Designing a minibinder for a Stappiaceae immunity protein

The target is an Immunity protein 35 domain-containing protein from Stappiaceae, possibly a single domain of it: MVLISTDEARSIAQQQIDRWNLEHRLQAERLDINWIEISLYQAPIAEGSYGWVFAYQSVDYLKSGHFSDMLAGNAPLLVERTSGKLITLGTAYSVETYIENLEKRGDPYSFDDSAS

The starting binder is: GVTVYVYVISGGPDNKSFTLTVDEDDTIKDVLDKVLEKLKEEFGLKDIKKKDIPAHIKLGPNLFVKIDEKLKKLTISELRKHLDDNPVEIQVVV

Here is the predicted structure of the unmutated complex.
């Protein structure tokens, strides 16, 4: 089992952000729409034995701090420590809930079905 | 009708969300007007002028677009051609 570093994890997340920005810019040019560029926060918002969670926001918000530039629905990226696997988290639950699922059941989207 | 998911960014601790059912022939402008009506009803914002409410639309899991005057003229049916099977999601700042 090979453990990756925080710098390697951030690079993995950054590559995904770069791919999204490029794909979205090209799509926006084709549609003639005003797309919003995104960027990672410098530091992860959570870290543990599972890996790291990196948040992102609009570039404009990161520069301005104005709520009018702020995004919602921008679920963070989880990078697993042991594999480097990148997982886009959802918006329906807290980051803590997704992490708990991952730690207890091996998958951020694996919820307890006992209630059904 | 078409379900539109609305996220409200208020700058406070309580962000809100709700859904609207709209017609495919509604423009994004029409949808924003409906969002404003719902905000007045739900948040008690009856006296707030909303001519230029900051708003963004989500076209994919991670694609965010500012709603400008050009985009306001698109119908929901025209917008959905670019969403594949993703939902219509709108973000407003109050």
């Amino acid at each position: 089992m090979v453990l990756i570093s925080t710098d390697e994890a951030r690079s993995i997340a950054q590559q995904q952000i770069d791919r999204w920005n490029l794909e979205h810019r090209l799509q926006a040019e084709r549609l003639d729409i005003n797309w919003i560029e995104i960027s990672l926060y410098q530091a992860p918002i959570a870290e543990g034995s599972y890996g790291w969670v990196f948040a992102y926001q609009s570039v404009d918000y990161l520069k301005s701090g104005h709520f009018s530039d702020m995004l919602a629905g921008n679920a963070p990226l989880l990078v697993e420590r042991t594999s480097g696997k990148l997982i886009t988290l959802g918006t329906a639950y807290s980051v803590e809930t997704y992490i708990e699922n991952l730690e207890k059941r091996g998958d951020p989207y694996s919820f307890d079905d006992s209630a059904s | 009708g078409v379900t539109v998911y609305v996220y409200v960014i208020s700058g406070g601790p309580d962000n809100k969300s709700f859904t609207l059912t709209v017609d495919e022939d509604d423009t994004i402008k029409d949808v924003l007007d409906k969002v404003l009506e719902k905000l007045k009803e739900e948040f008690g914002l009856k006296d707030i002028k909303k001519k230029d409410i900051p708003a963004h639309i989500k076209l994919g899991p991670n694609l965010f677009v500012k709603i400008d005057e050009k985009l306001k003229k698109l119908t929901i049916s025209e917008l959905r051609k670019h969403l594949d099977d993703n939902p219509v999601e709108i973000q407003v700042v109050v």

All structures here are computed, and each mutation's effect is inferred from a prediction rather than measured.

What happens when the starting binder takes His56Ile, Lys58Thr, Leu63Ile and Phe64Tyr together?

Result: Predicted affinity is lower, and the binder has no reliable placement on the target. Originally, His56 rests on the target's Ile36, Lys58 hydrogen-bonds to the backbone of its Gly73, and Leu63 touches its His24. Binder Phe64 pairs backbones with target Ile36 and nestles among Ile36, Leu71, Gly73 and Asn74. With four interface strand positions changed, none can be singled out. The starting design remains the incumbent, the best so far.

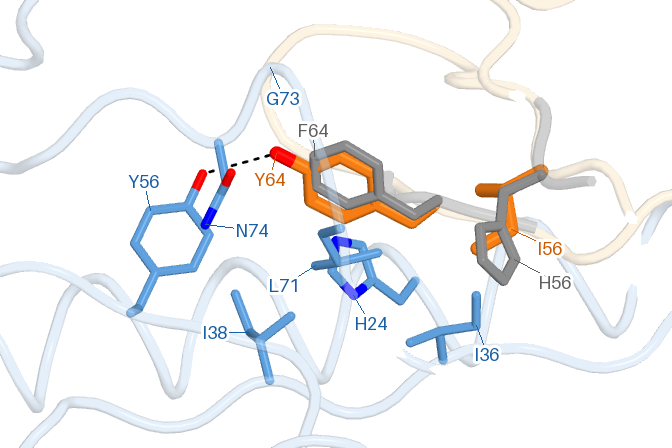
Phe64Tyr and His56Ile near target Ile36, Leu71, Gly73 and Asn74, with old side chains gray, new ones orange and target residues blue. The close-ups each come from a single predicted structure, whose polar contacts are dashed; the description keeps to bonds found in a majority of the models.

How does the binder fare with Tyr7Trp, Pro54Met, Lys70Leu and His82Thr?

Result: It is a poorer predicted binder, with no dependable pose. In the incumbent, Tyr7 grazes target Ala72, loop residue Pro54 meets target Ser68, and the helical Lys70 and His82 reach target Asp32 and Leu31, respectively. Leucine cannot make Lys70's salt bridge to Asp32, a plausible cost, though any of the four mutations could be responsible.

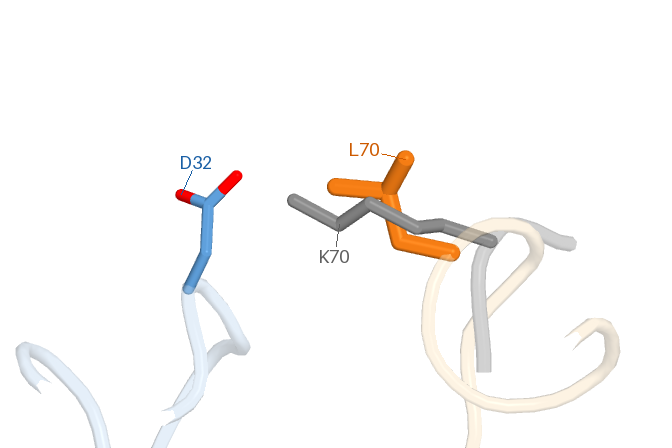
Lys70Leu beside target Asp32.

What about Lys58Arg, Pro61Val, Asn62Phe and Val93Phe?

Result: This design comes out behind in the prediction, and its position on the target is uncertain. Binder Pro61 only brushes the target, but its loop neighbor Asn62 lies against target Trp20 and hydrogen-bonds to His24 and Tyr56. Binder Val93 sits on target Phe67 and Ser68. Phenylalanine cannot supply Asn62's side-chain hydrogen bond, and the larger residues at 58 and 93 might crowd the interface, but these possibilities are not separated.

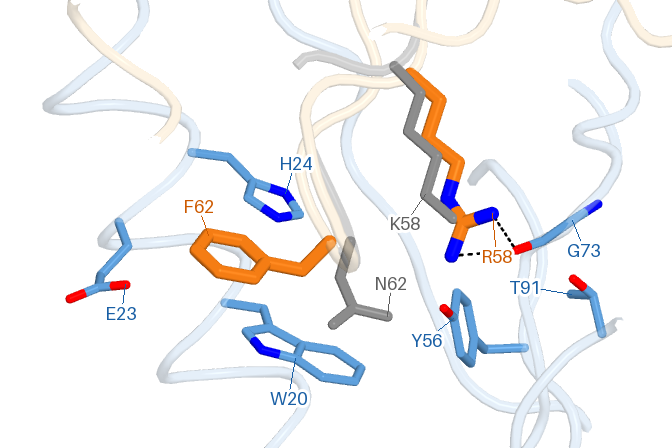
Asn62Phe and Lys58Arg with target Trp20, His24, Tyr56 and Gly73.

What follows from Tyr7Val, Lys58Tyr, Phe64Leu and Gln91Leu?

Result: The set is predicted to weaken binding, and no trustworthy complex emerges. It takes away Phe64's well-surrounded ring, along with the side chains through which Lys58 and Gln91 hydrogen-bond to the target backbone at Gly73 and Ala72. Disturbing so much around one target loop may be the problem. The starting design is still the incumbent.

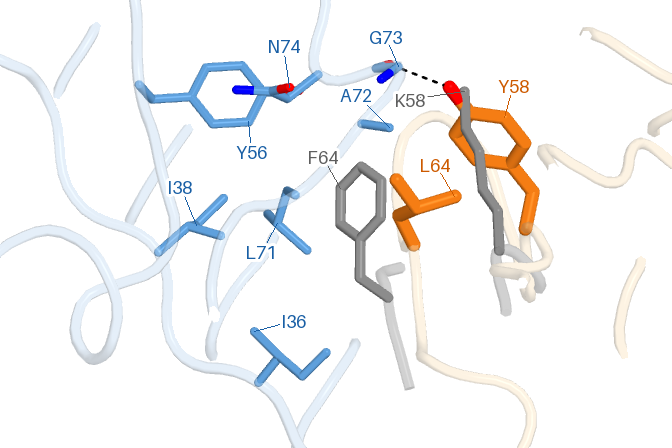
Phe64Leu and Lys58Tyr with target Ile36, Leu71, Ala72, Gly73 and Asn74.

What does Leu63Ile do alone?

Result: Predicted affinity is lower, and this single mutation is enough to leave the binder without a convincing pose. Leu63 lies on the strand that pairs with the target, its side chain against target His24. Isoleucine is the same size but branches closer to the backbone, so shape probably matters here. This mutation could also account for the first design's outcome.

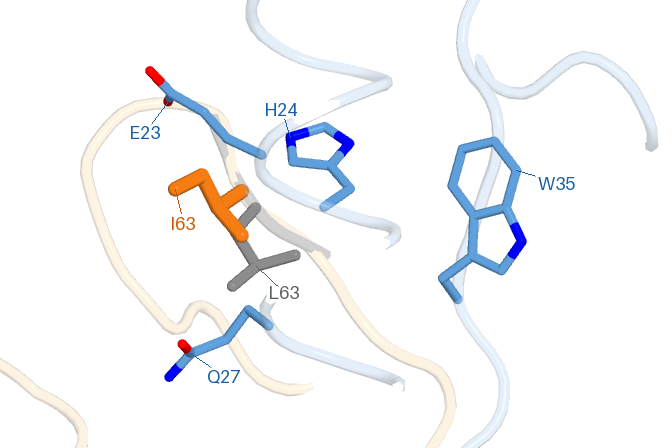
Leu63Ile near target Glu23, His24, Gln27 and Trp35.

How does the pair His56Ile and Val93Ile compare with the incumbent?

Result: It is a far better predicted binder and becomes the incumbent. Both strand positions keep their partners, with Ile56 on target Ile36 and Ile93 on target Phe67 and Ser68, while binder Pro54 loses touch with Ser68. Replacing a polar ring and adding a carbon may improve the hydrophobic fit, though the contacts alone do not explain so large a gain or divide the credit. His56Ile also appeared in the first design, a reminder that a discarded combination need not rule out its members.

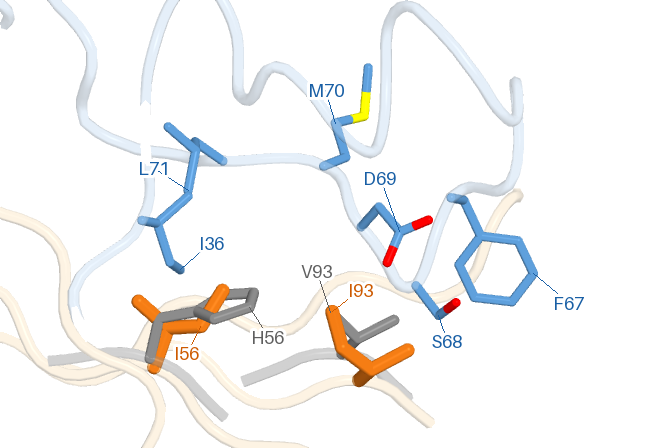
His56Ile and Val93Ile with target Ile36, Phe67, Ser68 and Leu71.

With those two isoleucines in place, what is the effect of Lys66Gln?

Result: The mutation is predicted to destabilize the complex and is dropped. Lys66, on the pairing strand, makes a backbone hydrogen bond with target Asn34 and leans on Asn34 and Ile36. Glutamine keeps all of this and adds another hydrogen bond to Asn34, so the contacts leave the decline unexplained.

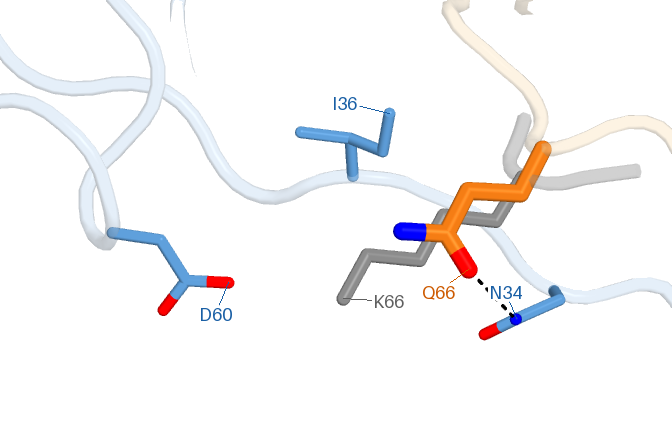
Lys66Gln with target Asn34, Ile36 and Asp60.

What if the binder takes Leu63Arg and His82Asp?

Result: The design falls behind the incumbent in the prediction. Arg63 still touches target His24 and forms a salt bridge with Glu23. Asp82, replacing a histidine that now has no stable contact, meets target Gln27 and bridges to Arg30. Binder Asp68, Lys70 and Leu71 gain contacts too. However, binder Ile9 leaves target Met70, and Lys66 loses its backbone bond with target Asn34. The new charge pairs may come at the expense of how the binder seats.

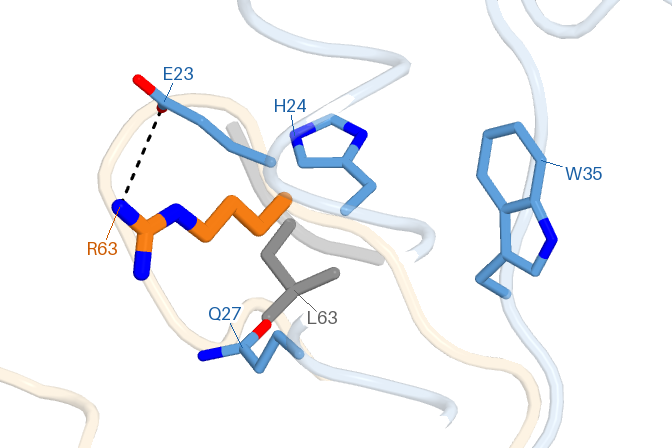
Leu63Arg with target Glu23, His24, Gln27 and Trp35.

How does Lys66Tyr fare?

Result: Predicted affinity is about the same, so the incumbent stays. Tyrosine preserves the contacts with target Asn34 and Ile36 and adds hydrogen bonds to target Asp60 and Asp69, while binder Lys70 settles against target Asp32. A positive charge at 66 therefore seems dispensable. Tyrosine's reach to the aspartates may make up for its absence in a way the shorter glutamine cannot.

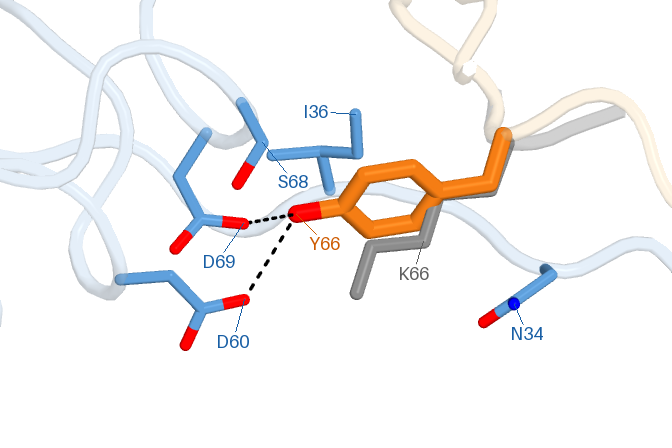
Lys66Tyr with target Asn34, Ile36, Asp60 and Asp69.

What does Leu63Phe bring?

Result: It is predicted to strengthen binding and is carried forward. Where leucine touches only target His24, phenylalanine also reaches Gln27 and Trp35, although binder Asn62 gives up its backbone hydrogen bond to His24. A broad, flat ring probably covers this partly aromatic patch better than leucine, isoleucine or arginine does.

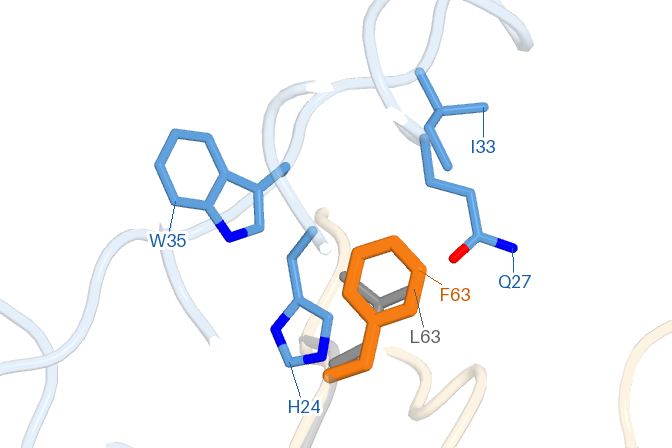
Leu63Phe with target His24, Gln27, Ile33 and Trp35.

What comes of adding Asn62His and Val94Ile?

Result: The prediction is essentially level, and neither mutation is taken up in this round. Histidine keeps asparagine's contact with target Trp20 and hydrogen bond to target Tyr56, and now also packs against that tyrosine. At the binder's C-terminus, Val94 only skims target Phe67, and isoleucine finds no lasting partner. The interface changes little.

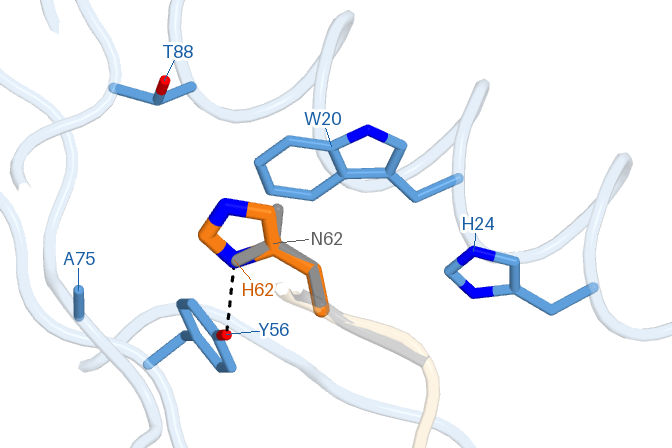
Asn62His with target Trp20, His24, Tyr56 and Thr88.

What about Pro61Asn with Phe64Tyr?

Result: This is a poorer predicted binder than the incumbent. Loop position 61 stays marginal, grazing target His24 instead of Tyr56 and Gly73. Tyr64 keeps the backbone pairing with target Ile36 and hydrogen-bonds to the backbone of Ala72, Gly73 and Asn74, but no longer packs against Tyr56 or Gly73. Binder Ile56, Lys66 and Lys70 also gain contacts. Burying a hydroxyl may cost more than its bonds repay, or removing proline may loosen the loop.

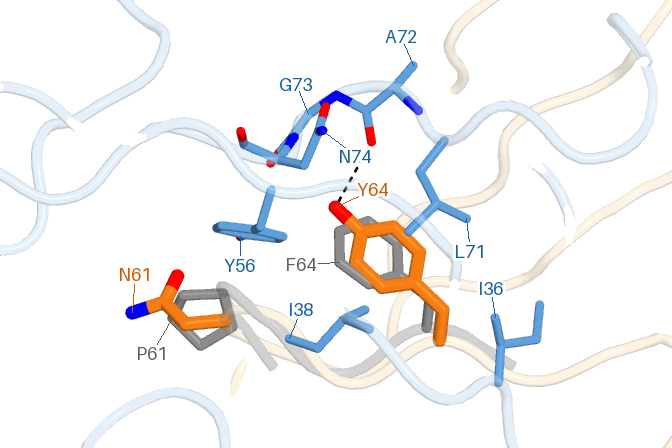
Phe64Tyr and Pro61Asn with target Ile36, Tyr56, Leu71, Ala72, Gly73 and Asn74.

How do Gly11Glu, Asn62His, Lys66Arg and Gln91Ser fare together?

Result: Predicted affinity is higher, and all four enter the incumbent. Glu11 lies against target Phe67, which glycine scarcely reached. His62 touches target Trp20, Tyr56 and Thr88, keeps the hydrogen bond to Tyr56 and restores the backbone bond to His24. Arg66 retains lysine's contacts and adds a salt bridge to target Asp60.

Ser91, by contrast, gives up glutamine's hydrogen bonds to the target backbone at Met70 and Ala72 and its packing on Leu71, and only brushes Ala72. Meanwhile binder Tyr7 gains contact with target Gly73, perhaps using the freed space. No single mutation can claim the gain, and Asn62His brought no clear benefit when paired with Val94Ile.

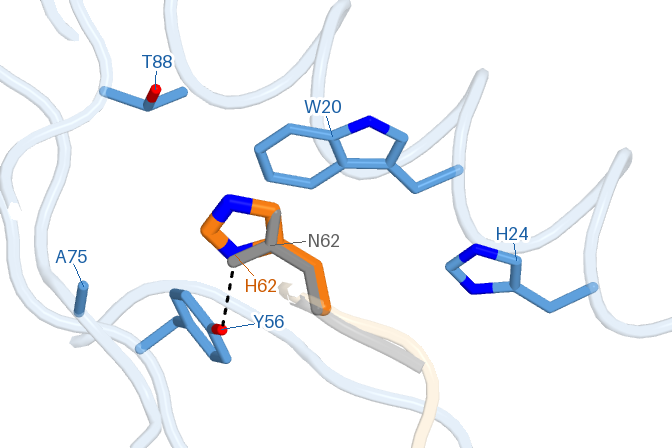
Asn62His with target Trp20, His24, Tyr56, Ala75 and Thr88.

What is the effect of Ile9Lys?

Result: It is predicted to weaken binding and is not kept. Ile9, on the binder's first strand, touches target Phe67, Met70, Leu71 and Ala72. Lysine loses Leu71, while binder Tyr7 leaves target Ala72 and Gly73 and binder Ile93 leaves target Ser68. A flexible, charged side chain probably suits this hydrophobic patch poorly and unsettles its neighbors.

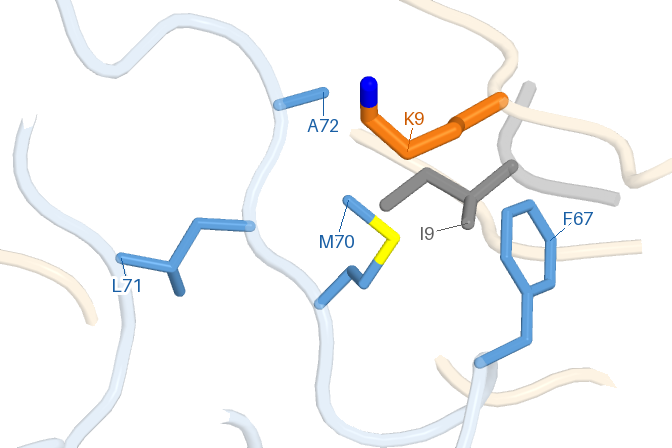
Ile9Lys with target Phe67, Met70, Leu71 and Ala72.

What does His82Phe do?

Result: The prediction hardly moves, and histidine stays. His82 has no persistent target contact in the incumbent, whereas phenylalanine reaches from the binder helix to target Leu31. This hydrophobic touch is likely too peripheral to matter much.

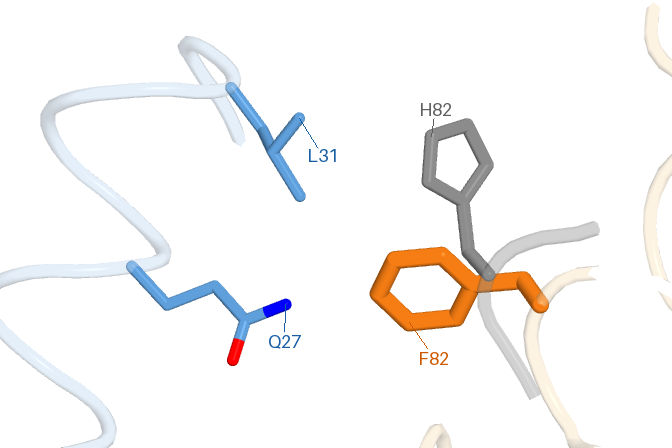
His82Phe near target Gln27 and Leu31.

And Ile57Val?

Result: The design is about as good a predicted binder as the incumbent, which stays. Although position 57 lies between two interface residues on a binder strand, neither isoleucine nor valine makes steady contact with the target, consistent with the lack of effect.

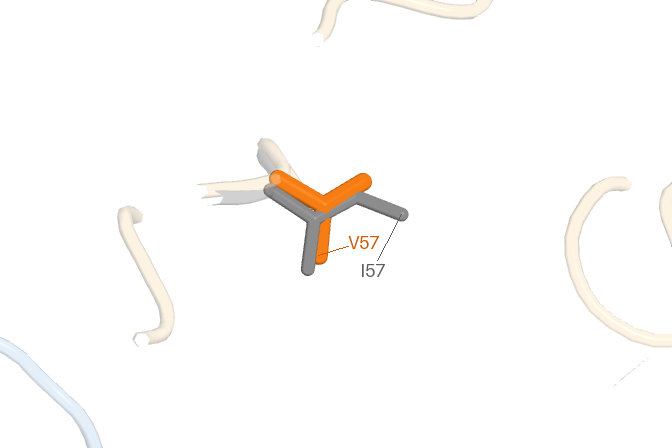
Ile57Val, with no target residue near enough to be drawn.

The best design overall carries Gly11Glu, His56Ile, Asn62His, Leu63Phe, Lys66Arg, Gln91Ser and Val93Ile. It is a far better predicted binder than the start, with a confidently modelled interface: GVTVYVYVISEGPDNKSFTLTVDEDDTIKDVLDKVLEKLKEEFGLKDIKKKDIPAIIKLGPHFFVRIDEKLKKLTISELRKHLDDNPVEISVIV

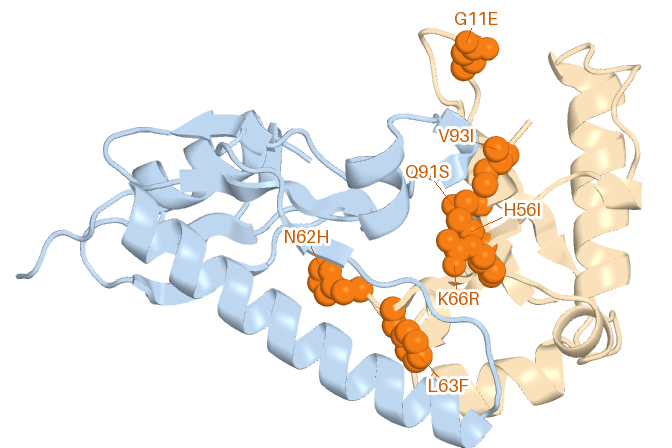
The final complex, with the target pale blue, the binder pale orange and side chains that differ from the start as orange spheres.

The predictions favor a binder strand that pairs through positions 64 and 66 with the backbone of target Ile36 and Asn34, surrounded by well-fitted hydrophobic side chains. These are phenylalanine at 63 against target His24 and Gln27, phenylalanine at 64 among target Ile36, Tyr56, Leu71, Gly73 and Asn74, and isoleucine at 9 on target Phe67, Met70, Leu71 and Ala72. Isoleucines at 56 and 93, facing target Ile36 and Phe67, together give the largest predicted gain.

Among polar residues, the favored design has histidine at 62 by target Trp20 and Tyr56, and arginine at 66 reaching target Asp60, both adopted as a group with Glu11 and Ser91. It retains Lys58 for the backbone of target Gly73 and Lys70 for target Asp32, though neither is tested alone.

The predictions argue against isoleucine at 63, lysine at 9 and glutamine at 66, and less directly against arginine at 63 and replacing Phe64, which are tried only in combinations. The changes tried at 57, 82 and 94 offer no evident benefit. On this target, extra hydrogen bonds or salt bridges are not enough to raise predicted affinity, and they are best sought where they leave the strand pairing and hydrophobic packing intact.